The target was a DUF4783 domain-containing protein from Bacteroides.

Target sequence: MKKRVINLTLFIATVLIGMNSCTNRKASVTEDVYNISSQDTAVVLKLASSCMDALQEGRTEAALEMMYVTRNDTLMPISNEQKVNMARRFKLFPVLDYTLESFGFSQYTGNEVKFRVKFAEEDAADNKPAAYTSLRFCPVKYNADWYLTIESE

Starting minibinder sequence: MSYPEEVKKAFLRAVDHVRDFVKANPDLSESDVRFYISDSEDDDGERYLFDPDKDPELLKTAKRPIVEVDGVLYQFRPSSDGVTLEQPL

Co-folded model of the target and the binder:
Amino acid sequence: MKKRVINLTLFIATVLIGMNSCTNRKASVTEDVYNISSQDTAVVLKLASSCMDALQEGRTEAALEMMYVTRNDTLMPISNEQKVNMARRFKLFPVLDYTLESFGFSQYTGNEVKFRVKFAEEDAADNKPAAYTSLRFCPVKYNADWYLTIESE
Amino acid sequence: MSYPEEVKKAFLRAVDHVRDFVKANPDLSESDVRFYISDSEDDDGERYLFDPDKDPELLKTAKRPIVEVDGVLYQFRPSSDGVTLEQPL
Repeated sequence: MKKRVINLTLFIATVLIGMNSCTNRKASVTEDVYNISSQDTAVVLKLASSCMDALQEGRTEAALEMMYVTRNDTLMPISNEQKVNMARRFKLFPVLDYTLESFGFSQYTGNEVKFRVKFAEEDAADNKPAAYTSLRFCPVKYNADWYLTIESE
Repeated sequence: MSYPEEVKKAFLRAVDHVRDFVKANPDLSESDVRFYISDSEDDDGERYLFDPDKDPELLKTAKRPIVEVDGVLYQFRPSSDGVTLEQPL
């Protein structure tokens, strides 16, 4: 019986089923023109995990400085207003722990890295379960470097 | 079978968490926090104000419990490891 594999299998299957993230478009079967190397994948996942590590360690300003948006095909840091709003959200839903839920790369539907985040600990004495949220990045390659965007627009 | 019950439990846990957060953060008022239920499974379905302390039985038939904090709506969605509070991004 493959008890440990069940968690990995459900994770992978949920990735494919639950991921209509940046657009709701079905990818074509002929997309081999869009080549994402294993090194690109490793860079993106390291970048996203570094941002999550900063959040988990309480280094919220450092994490926010890693976040971007695309406006008129121009990559821009998130605005000061967005930083204030995001900092407030991370106080409400802190990253106590996280796991990679899914990731994908597509020139048609966009790139995504999605984390499952624990924001409240279980308290078995009070019959309170742990609580979870999700956090999503839409990484983009811009001038040969990878960046984490928080919106796919 | 356990999925609707798990959603209710997760909702009430999030309610407790949000209430504790508001008490700890004087920049927010209790009027900036609202809880809702919806009988529709569609995200555009009508929602109704809800007080989980006074009307907990309404969760028996609710399809989508919703938390609003500072104008932002959060609702519960299935994930690989159970139920996850979804933030709009």

All structures here were modeled, and every effect on binding was predicted rather than measured.

## Mutant 1

With H17L+D70E+S79L+S80R, the starting binder ended up with far worse predicted binding. Binder H17 had donated a hydrogen bond to the backbone of target L92 while lying against F93, F119 and A120. Leucine, which has no polar side-chain atoms, kept only the last two contacts. Binder E70 preserved the salt bridge to target R88, L79 traded a hydrogen bond with target R116 for contact with Y132, and R80 found no lasting partner. The lost hydrogen bonds may have helped position the binder, which shifted. The starting sequence remained the working design.

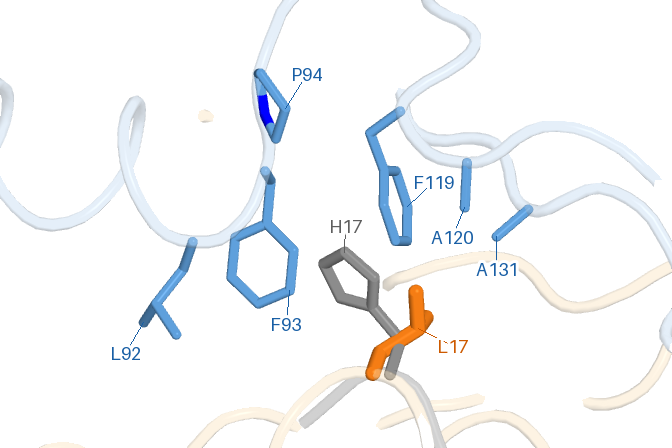
H17L near target L92, F93, F119 and A120, with the old side chain gray, the new one orange and target residues blue. Here and below, any dashes link polar atoms that lie close in one sampled model; some don't hold up in repeat predictions, and the text doesn't count them.

## Mutant 2

Predicted binding after R13E+D27Y+D70Q+S80A deteriorated sharply, and the mutant was discarded. It could not be placed reliably, so only the old contacts offered clues. Binder R13 had hydrogen-bonded to the backbone of target E121 and P129, and binder D70 had paired with target R88. Glutamate cannot replace arginine as a donor, and glutamine lacks the charge for a salt bridge, so either mutation could have contributed.

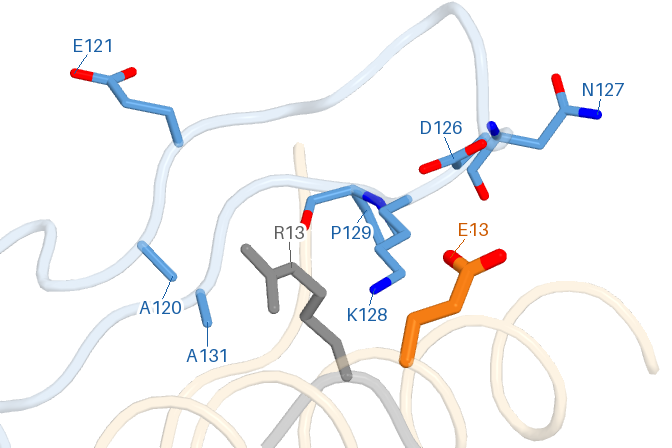
R13E beside target E121, K128 and P129.

## Mutant 3

By the model's reckoning, the F21L+S80A+E86D mutant was a far weaker binder than the working design, which was retained. Again, no trustworthy arrangement emerged. Binder F21 had rested on target K91 and L92, and binder E86 had formed a salt bridge with target K114. Aspartate keeps that charge on a shorter side chain and might have fallen short, although its effect was not isolated.

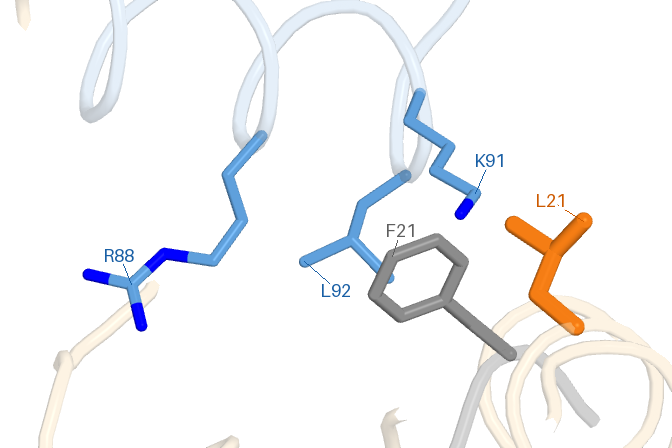
F21L beside target R88, K91 and L92.

## Mutant 4

Applied to the working design, K9L+R13I+L28E+E86V disfavored predicted binding and was dropped. Binder L9 and I13 still touched target P129, but isoleucine could not make arginine's hydrogen bonds. V86 gave up the salt bridge to target K114, while E28 left target R88 to pair with K91. That new ion pair, even with added contacts from binder Y74 and F76, apparently failed to cover the losses.

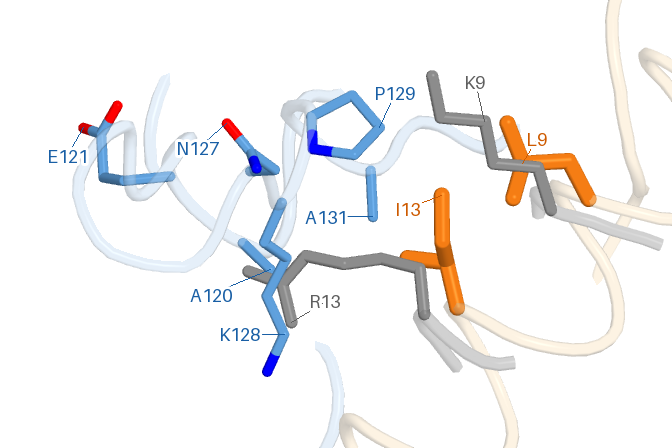
R13I and K9L near target E121, K128 and P129.

## Mutant 5

With R13Y+S80Y, the design ended up binding far worse in the model, and neither mutation was kept. Binder Y13 still lay along target K128 and P129 and bonded to the E121 backbone, but the hydrogen bond to P129 disappeared and the binder moved. Y80 made no stable contact. A likely explanation was that a tyrosine hydroxyl could not bridge backbone carbonyls as arginine's branched guanidinium group did.

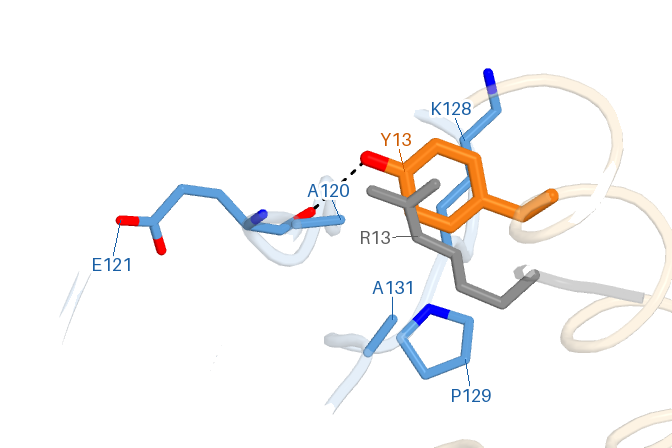
R13Y with target E121, K128 and P129.

## Mutant 6

Computed binding after R13V+D16L+T84Y deteriorated, leaving the working design unchanged. Binder V13 touched target P129 without supplying hydrogen bonds, and L16 lost aspartate's faint contact with target K128. In the binder's C-terminal loop, T84 had sat against target T133, whereas tyrosine only grazed T133 and S134. In the shifted complex, the larger side chain brought no closer fit.

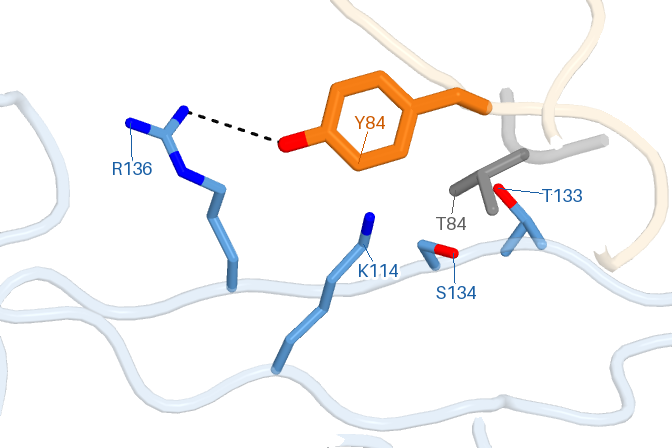
T84Y near target T133 and S134, with the old binder overlaid on the new pose.

## Mutant 7

The model rated D16R+F21K+D70E a weaker binder than the working design, and it was set aside. Binder K21 kept contact with target L92 but exchanged K91 for P94, and binder E70 maintained the salt bridge to target R88. R16 had no steady partner. Placing positive charges near target K91 and K128 may have been unfavorable, and binder K9 and R13 also lost their packing against target P129.

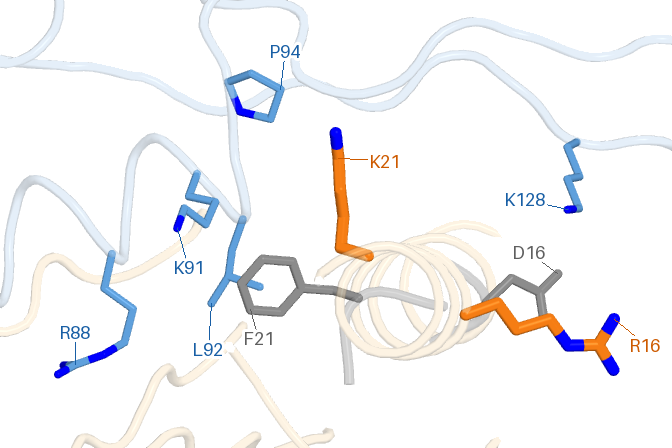
F21K and D16R with target K91, L92, P94 and K128.

## Mutant 8

Introducing V18M+V69M+L85N+E86Y disfavored modeled binding, so the working design stood. Binder L85 had nestled against target F93, F119 and T133 while its backbone bonded to Y132 and T133. Asparagine merely brushed target Y132, suggesting that side-chain packing had helped hold the loop's backbone in place. Binder Y86 reached target F93 and T133 but sacrificed the salt bridge to K114. Both methionines gained contacts, evidently without compensating.

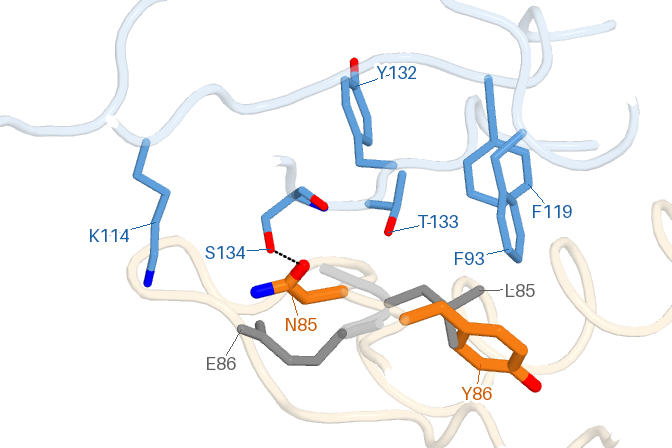
L85N and E86Y among target F93, K114, F119, Y132 and T133.

## Mutant 9

With V83T+T84V, the binder ended up with better predicted binding, and this mutant became the working design. Each mutation exchanged a methyl and a hydroxyl group while preserving shape. Binder T83 skimmed target Y132, much as valine had, and V84 replaced threonine's packing on target T133 with light contacts along Y132, T133 and S134. The binder shifted, but the contacts did not explain the gain.

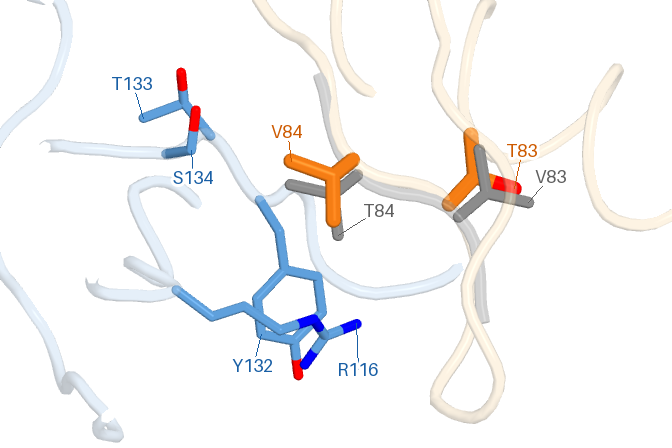
T84V and V83T near target Y132, T133 and S134, with the old binder overlaid on the new pose.

## Mutant 10

Predicted binding after K9R+A10L+H17M+E46R deteriorated greatly, and the mutations were rejected. Binder M17 retained contact with target F119 and A120 but lost histidine's hydrogen bond to the L92 backbone. Binder L10 gained target A131, R9 scarcely reached target P129, and R46 stayed out of contact. As in mutant 1, binder R13 came close to the like charge of target K128, so repulsion may have compounded the missing bond.

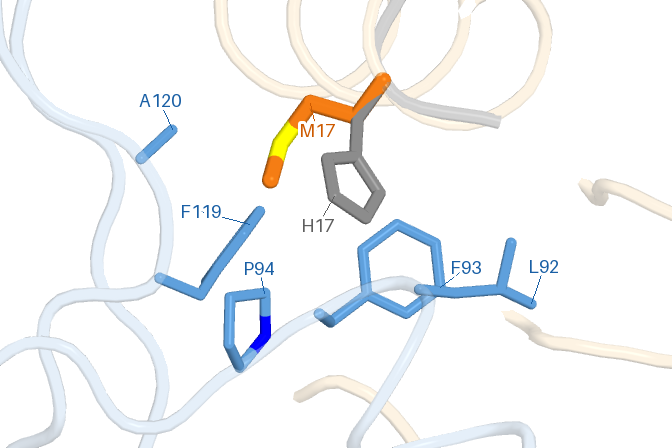
H17M near target L92, F119 and A120, with the old binder overlaid on the new pose.

## Mutant 11

By the model's reckoning, V15I+D32S+K60E made a stronger binder, which replaced the working design. None of these positions had a steady contact with the target before or after mutation. The binder's placement changed, perhaps through altered internal packing or surface charge, but no direct interaction accounted for the improvement.

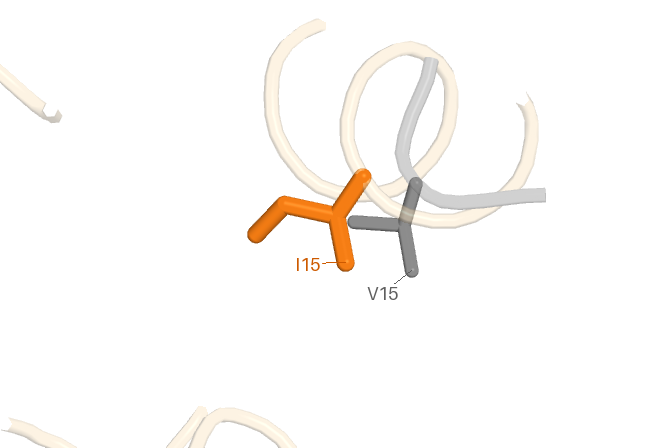
V15I, with no target residue close enough to be drawn.

## Mutant 12

Applied to the working design, V7R+A14L+F21V+Q87L favored predicted binding and was carried forward. In the binder's first helix, A14 had hardly reached target F119, whereas leucine packed against both F93 and F119. Binder L87 kept glutamine's contact with target R89, added a hydrogen bond to it through the backbone, and also met F93. The smaller V21 held target L92 but released K91, which binder D27 and L28 now engaged. R7 made no steady contact. Better burial of the target's phenylalanines was a plausible cause, though no mutation was tested alone.

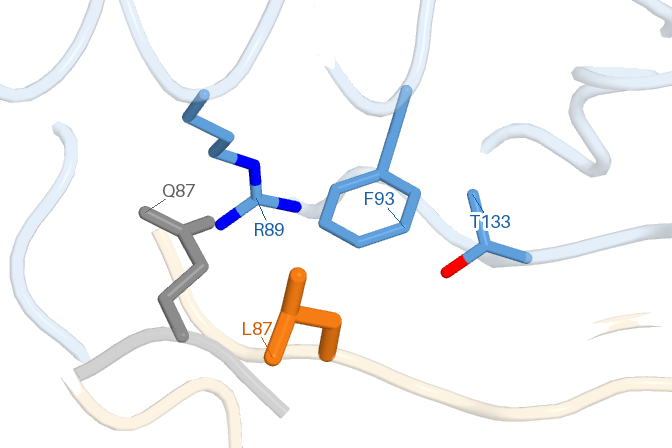
Q87L near target R89, F93 and T133, with the old binder overlaid on the new pose.

## Mutant 13

With H17L+S31Y, the design ended up binding far worse in the model, and the pair was dropped. Binder L17 still touched target F93 and F119 but lost A120 and the hydrogen bond to L92. As the binder moved, its R13 also lost the bond to target P129. Because position 31 made no steady contact in either form, the missing histidine was the likelier cause.

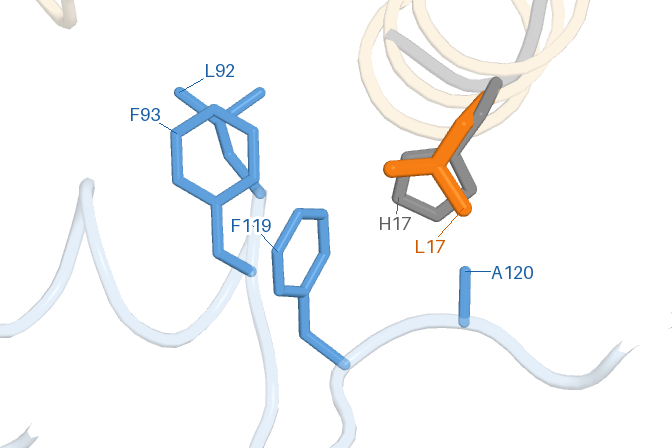
H17L near target L92, F93, F119 and A120, with the old binder overlaid on the new pose.

## Mutant 14

Computed binding after L14R+E86D deteriorated, and the working design was kept. Binder R14 retained target F119 and bonded to the Y132 backbone, but left F93. The shorter D86 hydrogen-bonded to target S134 and no longer paired with K114. Binder L85 also lost its backbone bond to target Y132. Both the reduced hydrophobic cover and the broken salt bridge could have mattered.

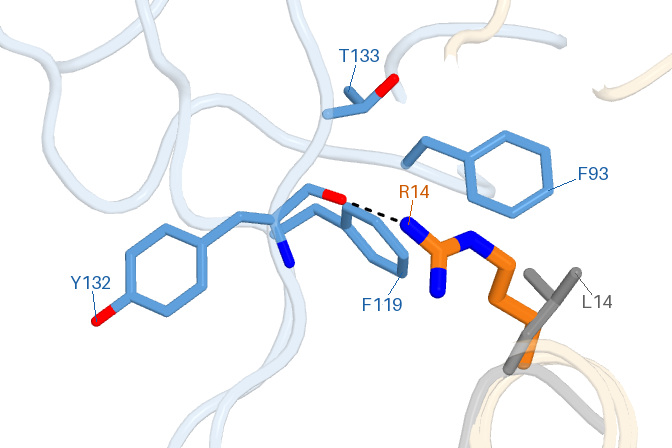
L14R among target F93, F119 and Y132.

## Mutant 15

The model judged R13F+D16Y+L85Q+L89W a far weaker binder, and it was discarded. Binder F13 preserved arginine's packing without its hydrogen bonds, and Y16 lost the salt bridge that aspartate had by then formed with target K128. Q85 bonded to target S134 in place of Y132 and T133. Binder L89 had fitted among target M86, L135, F137 and I150, but tryptophan, perhaps too bulky, held none of them.

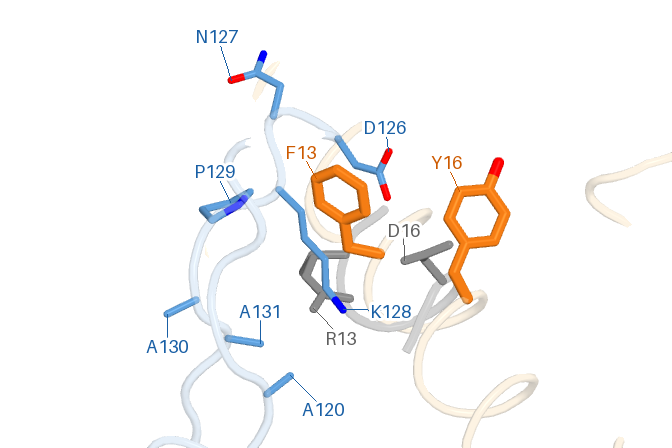
R13F and D16Y near target K128 and P129.

## Mutant 16

Introducing H17M+V84Y+P88W+L89I strongly disfavored predicted binding, so none of these mutations was adopted. Binder M17 again lacked the hydrogen bond to target L92. W88 touched target E153 but lost the backbone bond that P88 had made to target R89, and I89 no longer reached target F137. Binder Y84 gained a hydrogen bond to target E101, yet neighboring L85 lost its pairing with target Y132. The new contacts seemed a poor exchange for those involving backbone atoms.

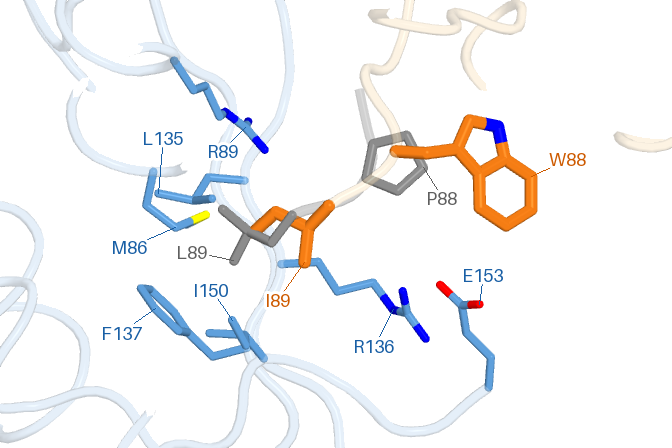
L89I and P88W with target M86, R89, L135, F137, I150 and E153.

## Mutant 17

With V21Y+N25D+T83I+L87F, the binder ended up with worse predicted binding, and the working design stood. Binder Y21 reached target K91, while binder positions 25, 27 and 28 all lost contact with it. F87 spread across target M86, R89, F90, L135 and F137 but left F93, and the backbone bonds from binder positions 87 and 88 to target R89 vanished. I83 remained marginal. The larger rings may have disturbed useful neighboring interactions.

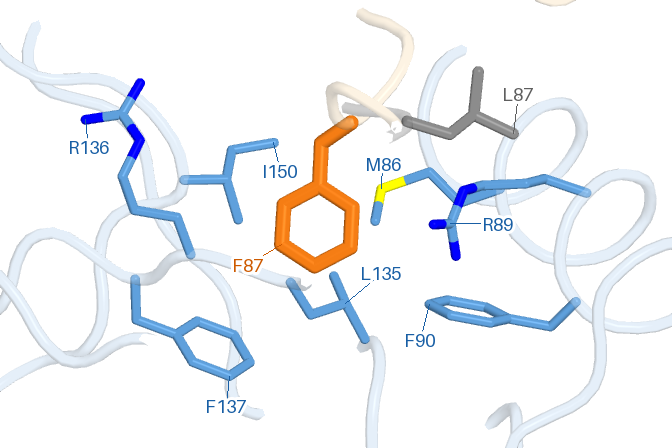
L87F near target M86, R89, F90, L135 and F137, with the old binder overlaid on the new pose.

## The final design

Mutant 12 was the best design, with far better predicted binding than the start. It carried V7R+A14L+V15I+F21V+D32S+K60E+V83T+T84V+Q87L.

Final sequence: MSYPEERKKAFLRLIDHVRDVVKANPDLSESSVRFYISDSEDDDGERYLFDPDKDPELLETAKRPIVEVDGVLYQFRPSSDGTVLELPL

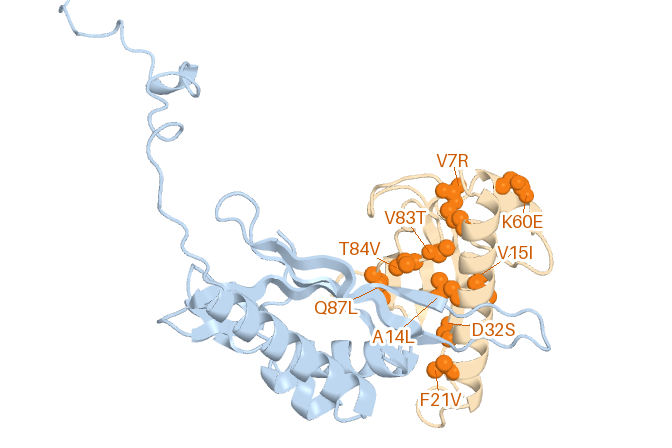
The final complex, with the target pale blue, the binder pale orange and side chains that differ from the start as orange spheres.

The predictions favored a binder that combined hydrophobic packing with hydrogen bonds to the target's backbone. Binder R13 and H17 supplied such bonds to target E121, P129 and L92, and every mutant replacing either fared worse, though always alongside other mutations. Aliphatic side chains suited the nonpolar surfaces: binder L14 and L87 on target F93, V21 on target L92, and L89 among target M86, L135, F137 and I150. Binder V84 and L85 lay along the target strand at Y132 and T133, while acidic D16, D27, D70 and E86 met target K128, K91, R88 and K114, respectively.

The same predictions argued against nonpolar residues at binder positions 13 and 17, polar replacements at 14 and 85, a shorter or uncharged side chain at 86, and large aromatic rings at 84 and 87 to 89. Extra contact was generally not worth the loss of an existing hydrogen bond to the target's backbone.